Target, an Imm42 family immunity protein from Capnocytophaga: MKNSIILGKKDVFCIEAELRQMQEYIFINYCLWGKGKMIGDNTVTTLLSSAKRMIEKVLDKKGNRKLSKEISSYSAKDITDYFMDFLWNESSELSNDIGSCNDECFQGFYLFLIEEKGYDWLLIKDENTEAYIDVKIPSNYIYVVFENFLKWIEQSTILVLRSFLEEKGGIH

Starting minibinder: MTEKQKEAIKKANEIKLILQALAIVVELLVKKSKSKKEQNELRQQYNDIADGPFDEDDKEKAKALVDLAEEALES

This is the structural model for those sequences.
Amino acid sequence: MKNSIILGKKDVFCIEAELRQMQEYIFINYCLWGKGKMIGDNTVTTLLSSAKRMIEKVLDKKGNRKLSKEISSYSAKDITDYFMDFLWNESSELSNDIGSCNDECFQGFYLFLIEEKGYDWLLIKDENTEAYIDVKIPSNYIYVVFENFLKWIEQSTILVLRSFLEEKGGIH
Amino acid sequence: MTEKQKEAIKKANEIKLILQALAIVVELLVKKSKSKKEQNELRQQYNDIADGPFDEDDKEKAKALVDLAEEALES
């Protein structure tokens, strides 16, 4: 099994990832791509279990990310600011949040997903550059990419575990 | 640090990695199970392996779980 993968298309949406084994932990380096722009920092290493948990949360909330009528006329920037204020003031339990500042590779990034009619809308605030980015992705495309990412993590974990149980070694 | 000490640390690290990976494998099997009884049995098998020293009997039990997971991904 290769320890690296690219899932999806960089000019639409994709996940670029590499597994790393370091002593007693399995780590992952990953980032997102939206319309040719890198989102996150894939030179920063994250615990595999933390990334897996985030992916599962993204998938669990599929179908629960429509905009309320109160903010449906807002610009991308104003919706992003609205969601950031929500996270700050009330809760980390916003269904539209898909990993804002959660994993080390997304430190300084706010990441939100909206399910619109005909497309899924990815909203990003990069606090490192003060940039707002929005990406309209064909409906369901991002969820298929995340589903395949979870499957790849599970398959890779099975191969690593088999290797250790038969004394072959770990991920490179 | 002696060569025996280095080897013991390496083995302890490998066991921790094995248990982390096995937890992911067991939860994959739980997701694919349609029976609450089977789900409980799978989680109990993990807990039995993770509880106490990791020995050759635990290794064979872990291999059996990996066999199930490999089969599950083929279907």
């Amino acid at each position: 099994m290769k320890n690296s993968i690219i899932l999806g298309k960089k000019d639409v949406f994709c996940i670029e990832a590499e597994l790393r084994q370091m002593q007693e932990y399995i780590f992952i380096n990953y980032c997102l791509w939206g319309k040719g722009k890198m989102i996150g920092d894939n030179t920063v290493t994250t615990l595999l279990s933390s990334a897996k948990r985030m992916i599962e949360k993204v998938l669990d909330k599929k179908g629960n990310r429509k905009l309320s009528k109160e903010i449906s006329s807002y610009s991308a920037k104003d919706i992003t600011d609205y969601f950031m204020d929500f996270l700050w003031n009330e809760s980390s339990e916003l269904s539209n949040d898909i990993g804002s500042c959660n994993d080390e590779c997304f430190q300084g990034f706010y990441l939100f997903l909206i399910e619109e009619k005909g497309y899924d809308w990815l909203l990003i605030k990069d606090e490192n550059t003060e940039a707002y980015i929005d990406v309209k992705i064909p409906s369901n495309y991002i969820y298929v990419v995340f589903e395949n990412f979870l499957k790849w993590i599970e398959q890779s974990t099975i191969l690593v575990l088999r290797s250790f149980l038969e004394e072959k070694g770990g991920i490179h | 640090m002696t060569e025996k000490q280095k080897e013991a640390i390496k083995k302890a690290n490998e066991i921790k990695l094995i248990l982390q990976a096995l937890a992911i494998v067991v939860e994959l099997l739980v997701k694919k199970s349609k029976s609450k009884k089977e789900q409980n049995e799978l989680r109990q098998q993990y807990n039995d392996i993770a509880d106490g020293p990791f020995d050759e009997d635990d290794k064979e039990k872990a291999k059996a779980l990996v066999d199930l997971a490999e089969e599950a991904l083929e279907s």

The site combined a helical stretch of the target, carrying hydrophobic I158, L161, F164 and L165 beside charged E154 and R162, with a loop and strand at Q23 to I26. The binder met it with helices 1 and 3. All structures and binding outcomes here were computed, and none was measured experimentally.

## Round 1

The swaps were A62→N and D67→N, in binder helix 3. A62 had rested against target L165, and D67 had formed a salt bridge with target R162. With both in place, predicted binding fell sharply. No reliable pose emerged. A polar amide beside leucine and the loss of a charge could each have hurt.

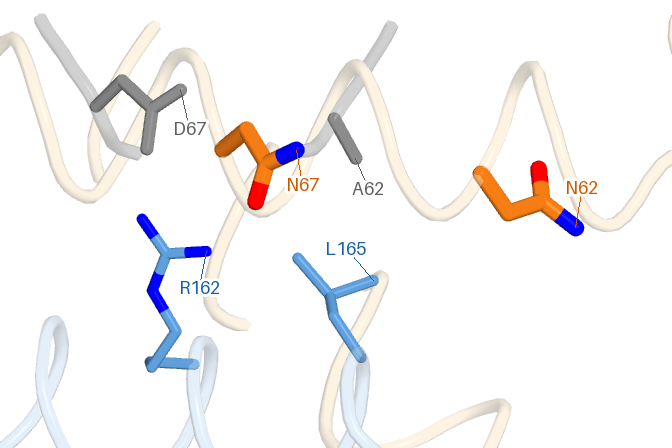
A62→N and D67→N overlaid on the earlier pose near target R162 and L165, with old side chains gray, new ones orange and target residues blue. Here and below, any dashes link polar atoms that lie close in one sampled model; a bond that most other predictions lack is treated as absent in the text.

## Round 2

Binder L73, near the end of helix 3, had touched target Q155 and I158. Introducing L73→M increased predicted affinity, and this became the working design. Methionine kept Q155 and traded I158 for target K151, perhaps because its flexible, unbranched chain reached farther along the helix.

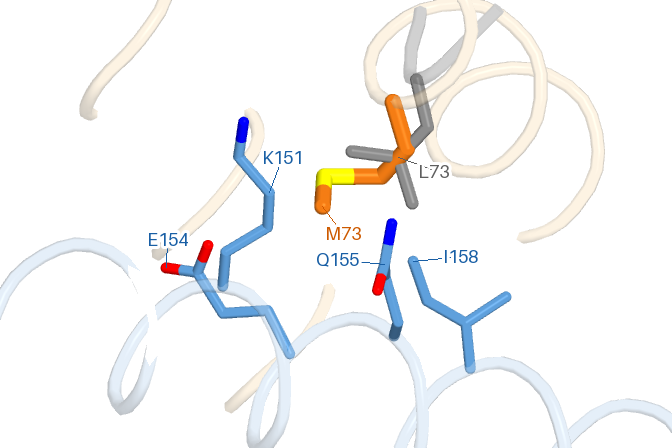
L73→M with target K151, E154, Q155 and I158.

## Round 3

L22→H and K59→M came together. Binder L22 had packed against target L161, while K59 lay on target L165 and hydrogen-bonded to its backbone. The variant was predicted to associate far less readily than the working design. It had no dependable pose. Histidine probably suited the hydrophobic contact poorly, and methionine could not donate lysine's hydrogen bond.

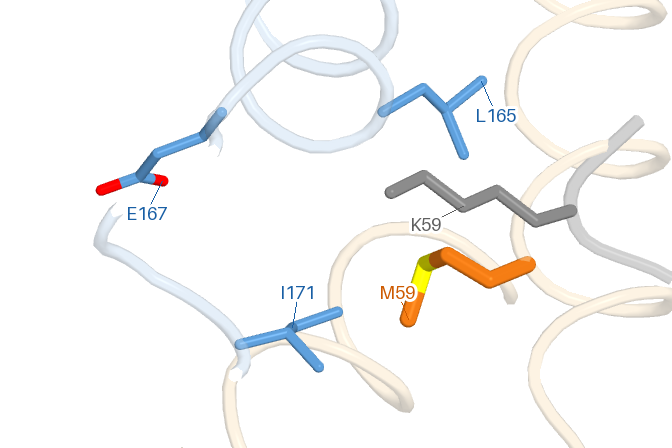
K59→M overlaid on the earlier pose near target L165, E167 and I171.

## Round 4

In helix 1, E14 had touched target F164 near the like-charged E167, and L17 had contacted target Q21, E24, I26 and F164. With E14→D and L17→G, the binder's modelled hold loosened. D14 only grazed target Q23, and G17 kept faint contacts, although binder M73 gained target I158. Shorter side chains likely left gaps, and glycine may have weakened the helix.

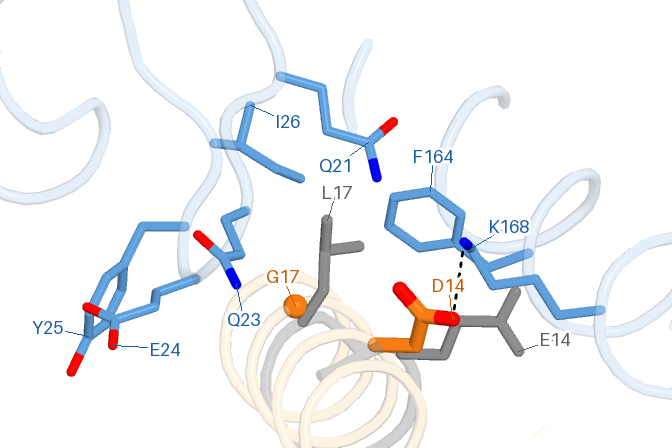
L17→G and E14→D with target Q23, E24, I26 and F164.

## Round 5

K63→R and D67→E both preserved charge. Binder K63 had touched target L165 and paired with E166, while D67 paired with target R162. The variant showed a loss in predicted affinity. R63 stayed on L165 and bonded to its backbone but gave up E166, and E67 scarcely reached R162. The salt bridges apparently depended on geometry as well as charge.

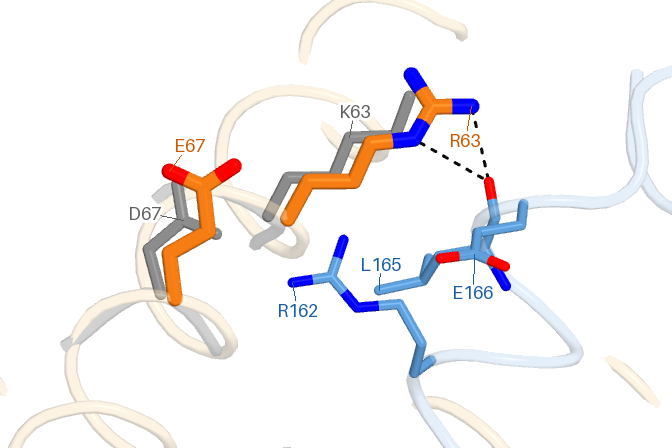
K63→R and D67→E with target R162, L165 and E166.

## Round 6

L22→A and E70→A trimmed the binder side chains that had met target L161 and target I158 and R162, respectively. With these in place, predicted binding dropped steeply. The model found no trustworthy pose. Lost hydrophobic packing, the missing salt bridge to R162, or both could have been responsible.

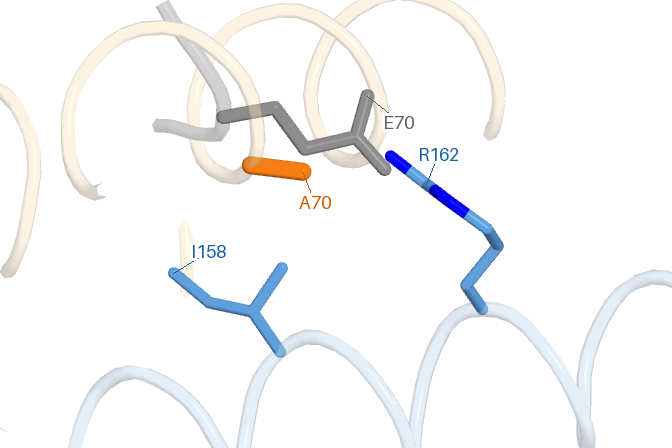
E70→A with target I158 and R162.

## Round 7

Binder E7 had made no lasting target contact, while M73 touched target K151 and Q155. Introducing E7→P and M73→Y decreased predicted affinity. Y73 hydrogen-bonded to target E154 and lay against Q155 and I158, but binder K63 lost its bridge to target E166. P7 stayed clear of the target but may have strained helix 1, so tyrosine could not be judged separately.

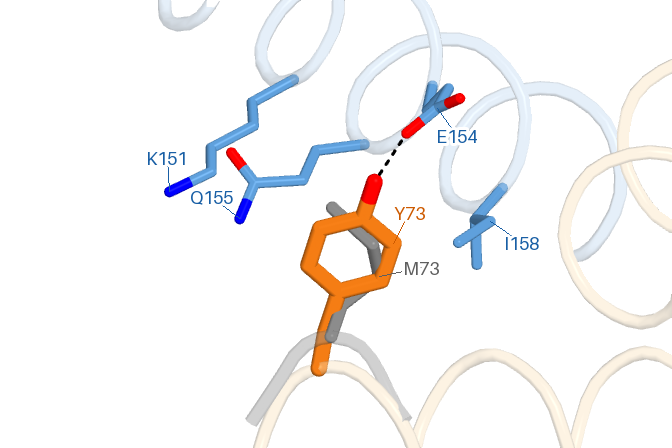
M73→Y with target K151, E154, Q155 and I158.

## Round 8

E14→R reversed the charge of a binder residue lying on target F164 and close to E167. The variant was predicted to associate about as readily as the working design, and was not kept. R14 only brushed target F164, E167 and G169, while binder L17 gained target Y25. Relief from repulsion may have been offset by poorer packing.

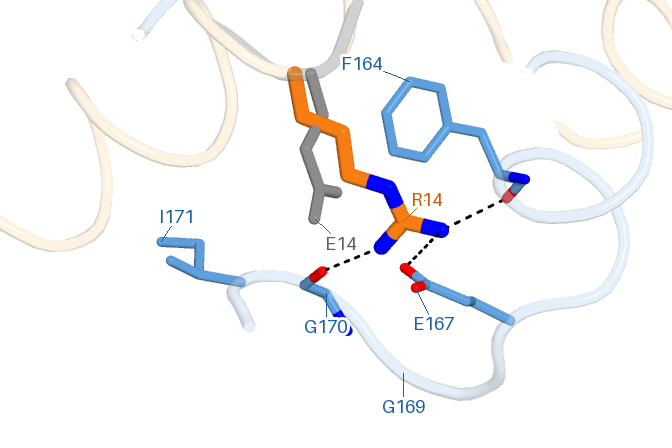
E14→R with target F164, E167 and G169.

## Round 9

Binder K31, in helix 1, had formed a salt bridge with target E154. With K31→I, the predicted hold weakened. Isoleucine made only glancing contact with target E56, and the distant bridge from binder K63 to target E166 also vanished. This acidic edge seemed to favor a long, positive side chain.

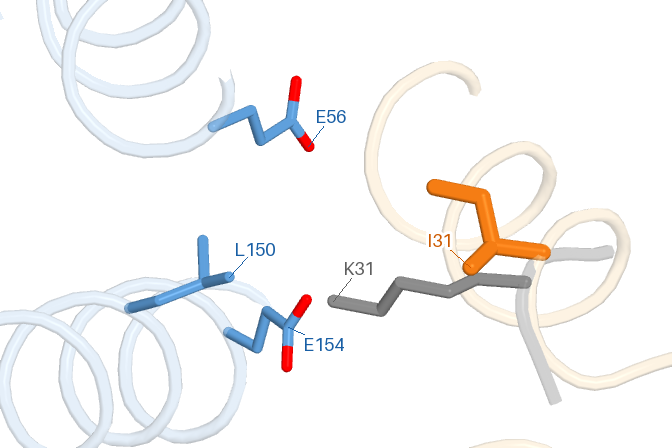
K31→I with target E56, L150 and E154.

## Round 10

I18→S and A21→I changed the middle of helix 1, where both residues had touched target L161 and I18 also met F164. The result was a loss in computed affinity. S18 hardly reached its partners. I21 contacted target I26, T157, V160 and L161, but binder I24 lost target K52 and T157, and binder V25 lost target I158. Serine likely left a gap, and the added bulk at 21 may have lifted its neighbors away.

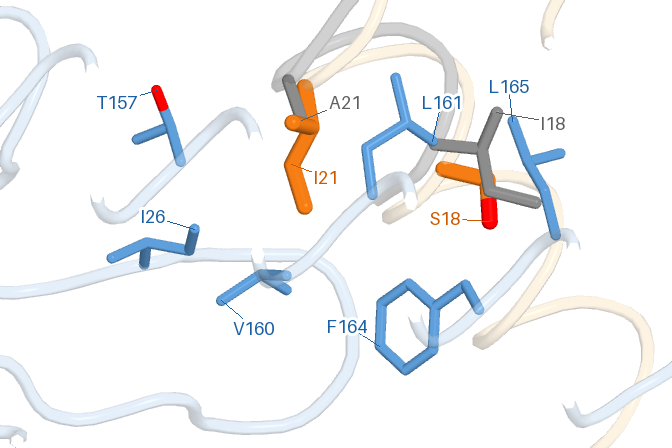
A21→I and I18→S with target I26, T157, V160, L161 and F164.

## Round 11

The swaps were L17→I and K59→R. Binder L17 had contacted target Q21, E24, I26 and F164, and K59 had bonded to the backbone of target L165. With both in place, predicted binding rose, and the pair entered the working design. I17 retained all but Q21. R59 bonded to the backbones of target F164 and L165 and touched K168. Arginine's extra donors plausibly suited the carbonyls at this helix end, though neither swap was tried alone.

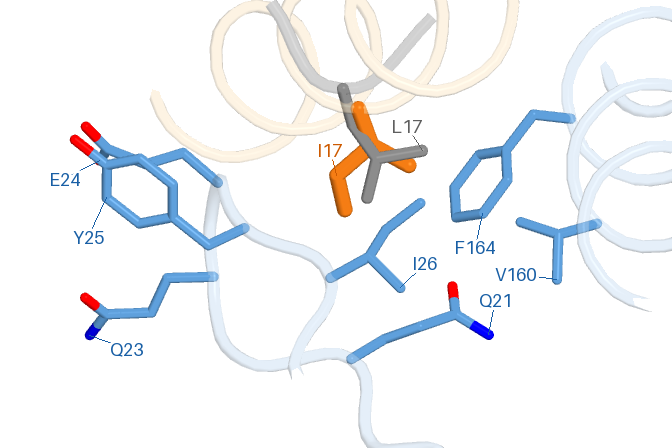
L17→I with target Q21, E24, I26 and F164.

## Round 12

Binder K63 had rested on target L165 and paired with E166. Introducing K63→L left predicted affinity essentially unchanged, and lysine was retained. Leucine kept the L165 contact, and binder F54 and R59 joined it there, though R59 lost its bond to target F164. Extra packing may have balanced the lost polar interactions.

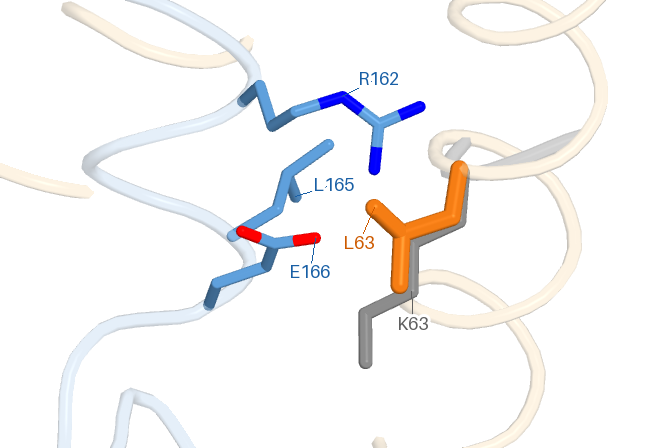
K63→L with target R162, L165 and E166.

## Round 13

E70→R and M73→L altered helix 3, where E70 had touched target I158 and paired with R162, and M73 met target K151 and Q155. The variant was expected to associate less readily than the working design. R70 now faced the like-charged R162, which also lost binder D67. L73 contacted target E154, Q155 and I158. Repulsion probably contributed, as did undoing the gain of round 2.

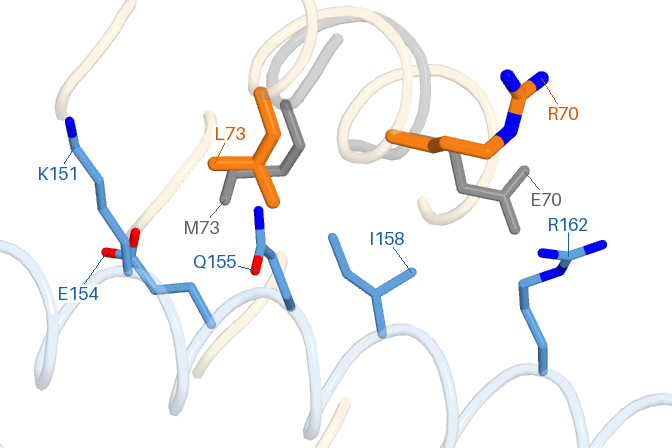
M73→L and E70→R with target K151, E154, Q155, I158 and R162.

## Round 14

Binder I17 had contacted target E24, I26 and F164, and L28 had lain against target E154. With I17→Y and L28→K, the modelled hold loosened greatly. Y17 touched target Q21, I26, V160 and F164. K28 took over the E154 salt bridge, while binder K31 paired with target E56, close to the positive K52. Crowding or that repulsion may have mattered, but the contacts did not explain so large a drop.

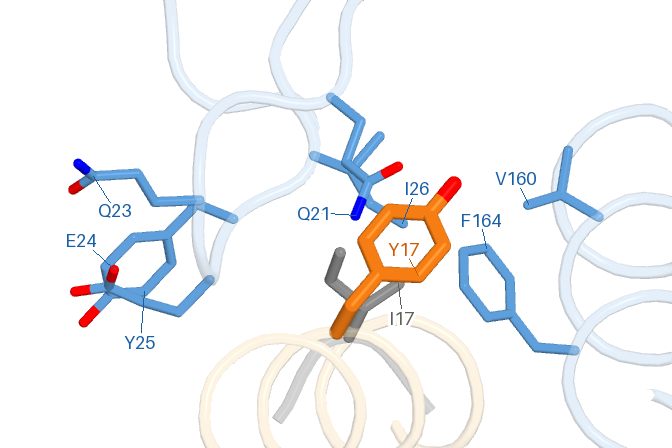
I17→Y with target Q21, E24, I26, V160 and F164.

## Round 15

L28→T and V66→K replaced binder residues that had packed against target E154 and target L161 and R162, respectively. The variant suffered a large loss in predicted affinity. No pose was credible. Lysine would have put a positive charge between a leucine and an arginine, and threonine may have been too short to replace L28.

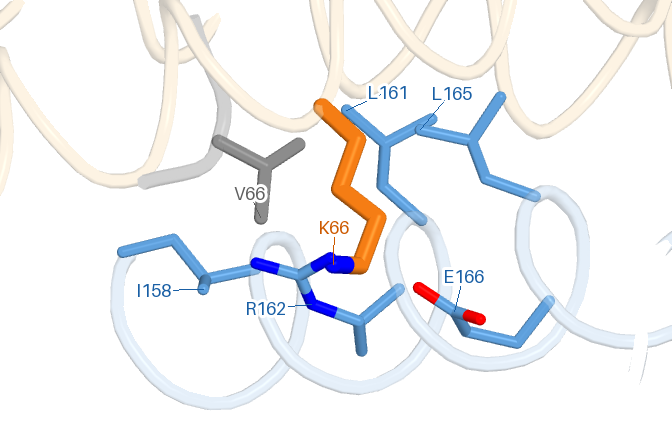
V66→K overlaid on the earlier pose near target I158, L161 and R162.

## Round 16

Binder V25 had sat against target I158 and L161, and E70 had touched I158 and paired with target R162. With V25→L and E70→H in place, predicted binding fell heavily. The pose became uncertain. Leucine may have overfilled a snug space, while histidine lacked the negative charge for R162.

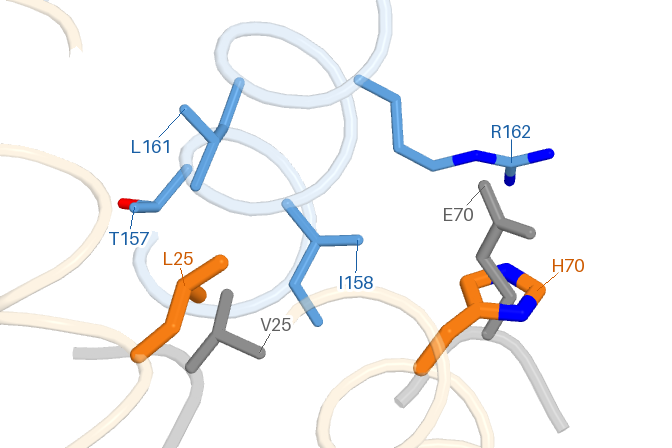
V25→L and E70→H with target T157, I158, L161 and R162.

## Round 17

In helix 1, N13 had touched target Q23 and E24, while Q20 lay on target Y25 and bonded to the backbone of E24. Introducing N13→K and Q20→Y increased predicted affinity, and both joined the working design. K13 made little contact. Y20 packed against target Y25, I26 and S49, hydrogen-bonding to the side chain and backbone of S49. Binder K31 added a bridge to target E56. Tyrosine's ring and hydroxyl offered a plausible explanation, but its effect was not isolated.

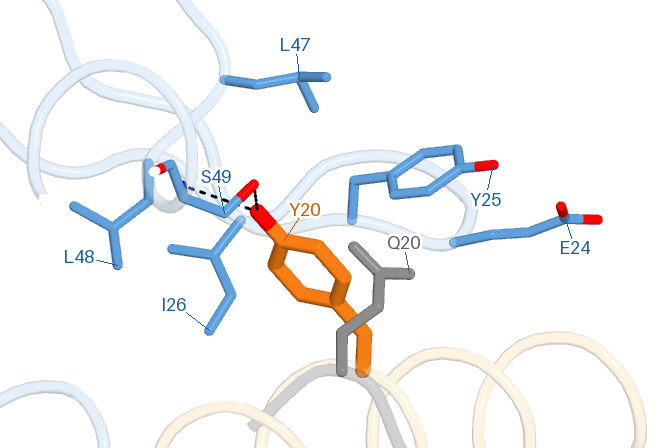
Q20→Y with target E24, Y25, I26 and S49.

## Round 18

A21→K and R59→M came together. Binder A21 had touched target L161, and R59 had bonded to the backbones of target F164 and L165 and paired with E167. The variant was predicted to associate much less readily than the working design. It yielded no convincing pose. Lysine probably fitted the hydrophobic center badly, and methionine could supply none of arginine's polar bonds.

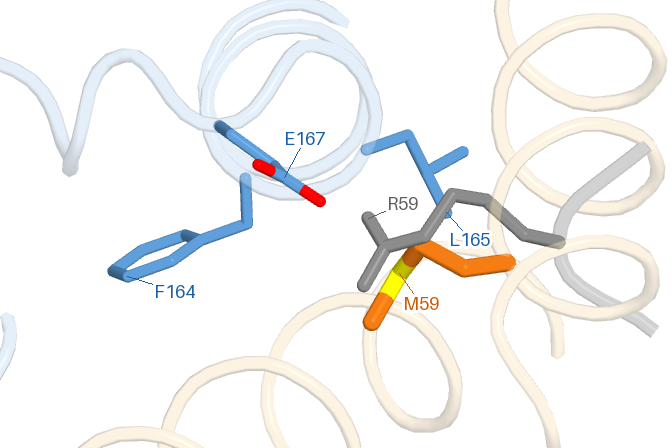
R59→M overlaid on the earlier pose near target F164, L165 and E167.

## What the predictions favored

The best design came from round 17 and carried N13→K, L17→I, Q20→Y, K59→R and L73→M. It was predicted to bind far better than the start, with a confidently modelled interface.

Final sequence: MTEKQKEAIKKAKEIKIILYALAIVVELLVKKSKSKKEQNELRQQYNDIADGPFDEDDREKAKALVDLAEEAMES

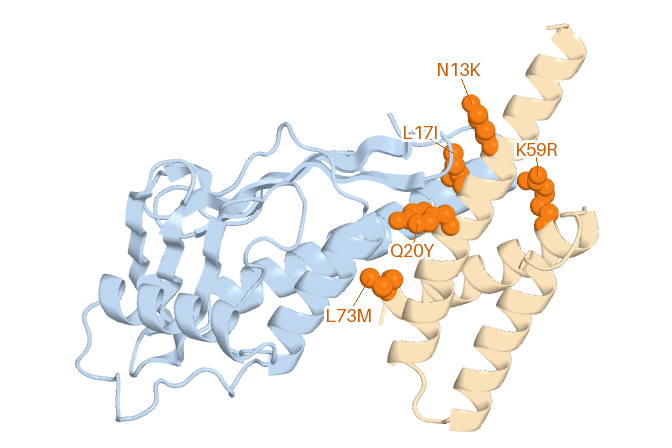
The final complex, with the target pale blue, the binder pale orange and side chains that differ from the start as orange spheres.

The predictions favored a closely fitted hydrophobic center over target I158, L161, F164 and L165. The binder supplied aliphatic I17, I18, L22, V25 and V66, with small alanines at 21, 62 and 69. Around it, they favored charges matched to the target: binder D67 and E70 for R162, K31 for E154 and E56, and R59 for E167 and the nearby backbone. At the edges, the best design placed tyrosine at 20 against target Y25, I26 and S49, leucine at 28 against E154, and flexible methionine at 73 by K151 and Q155. Binder positions 14 and 63 each tolerated a change of character.

Most swaps came in pairs, so the cautions are inferences. The predictions argued against polar or charged residues in the center, shrinking binder 17, 18 or 22, enlarging 21 or 25, removing the hydrogen-bond donor at 59 or the charge at 31, and placing neutral or positive residues at 67 and 70 opposite target R162.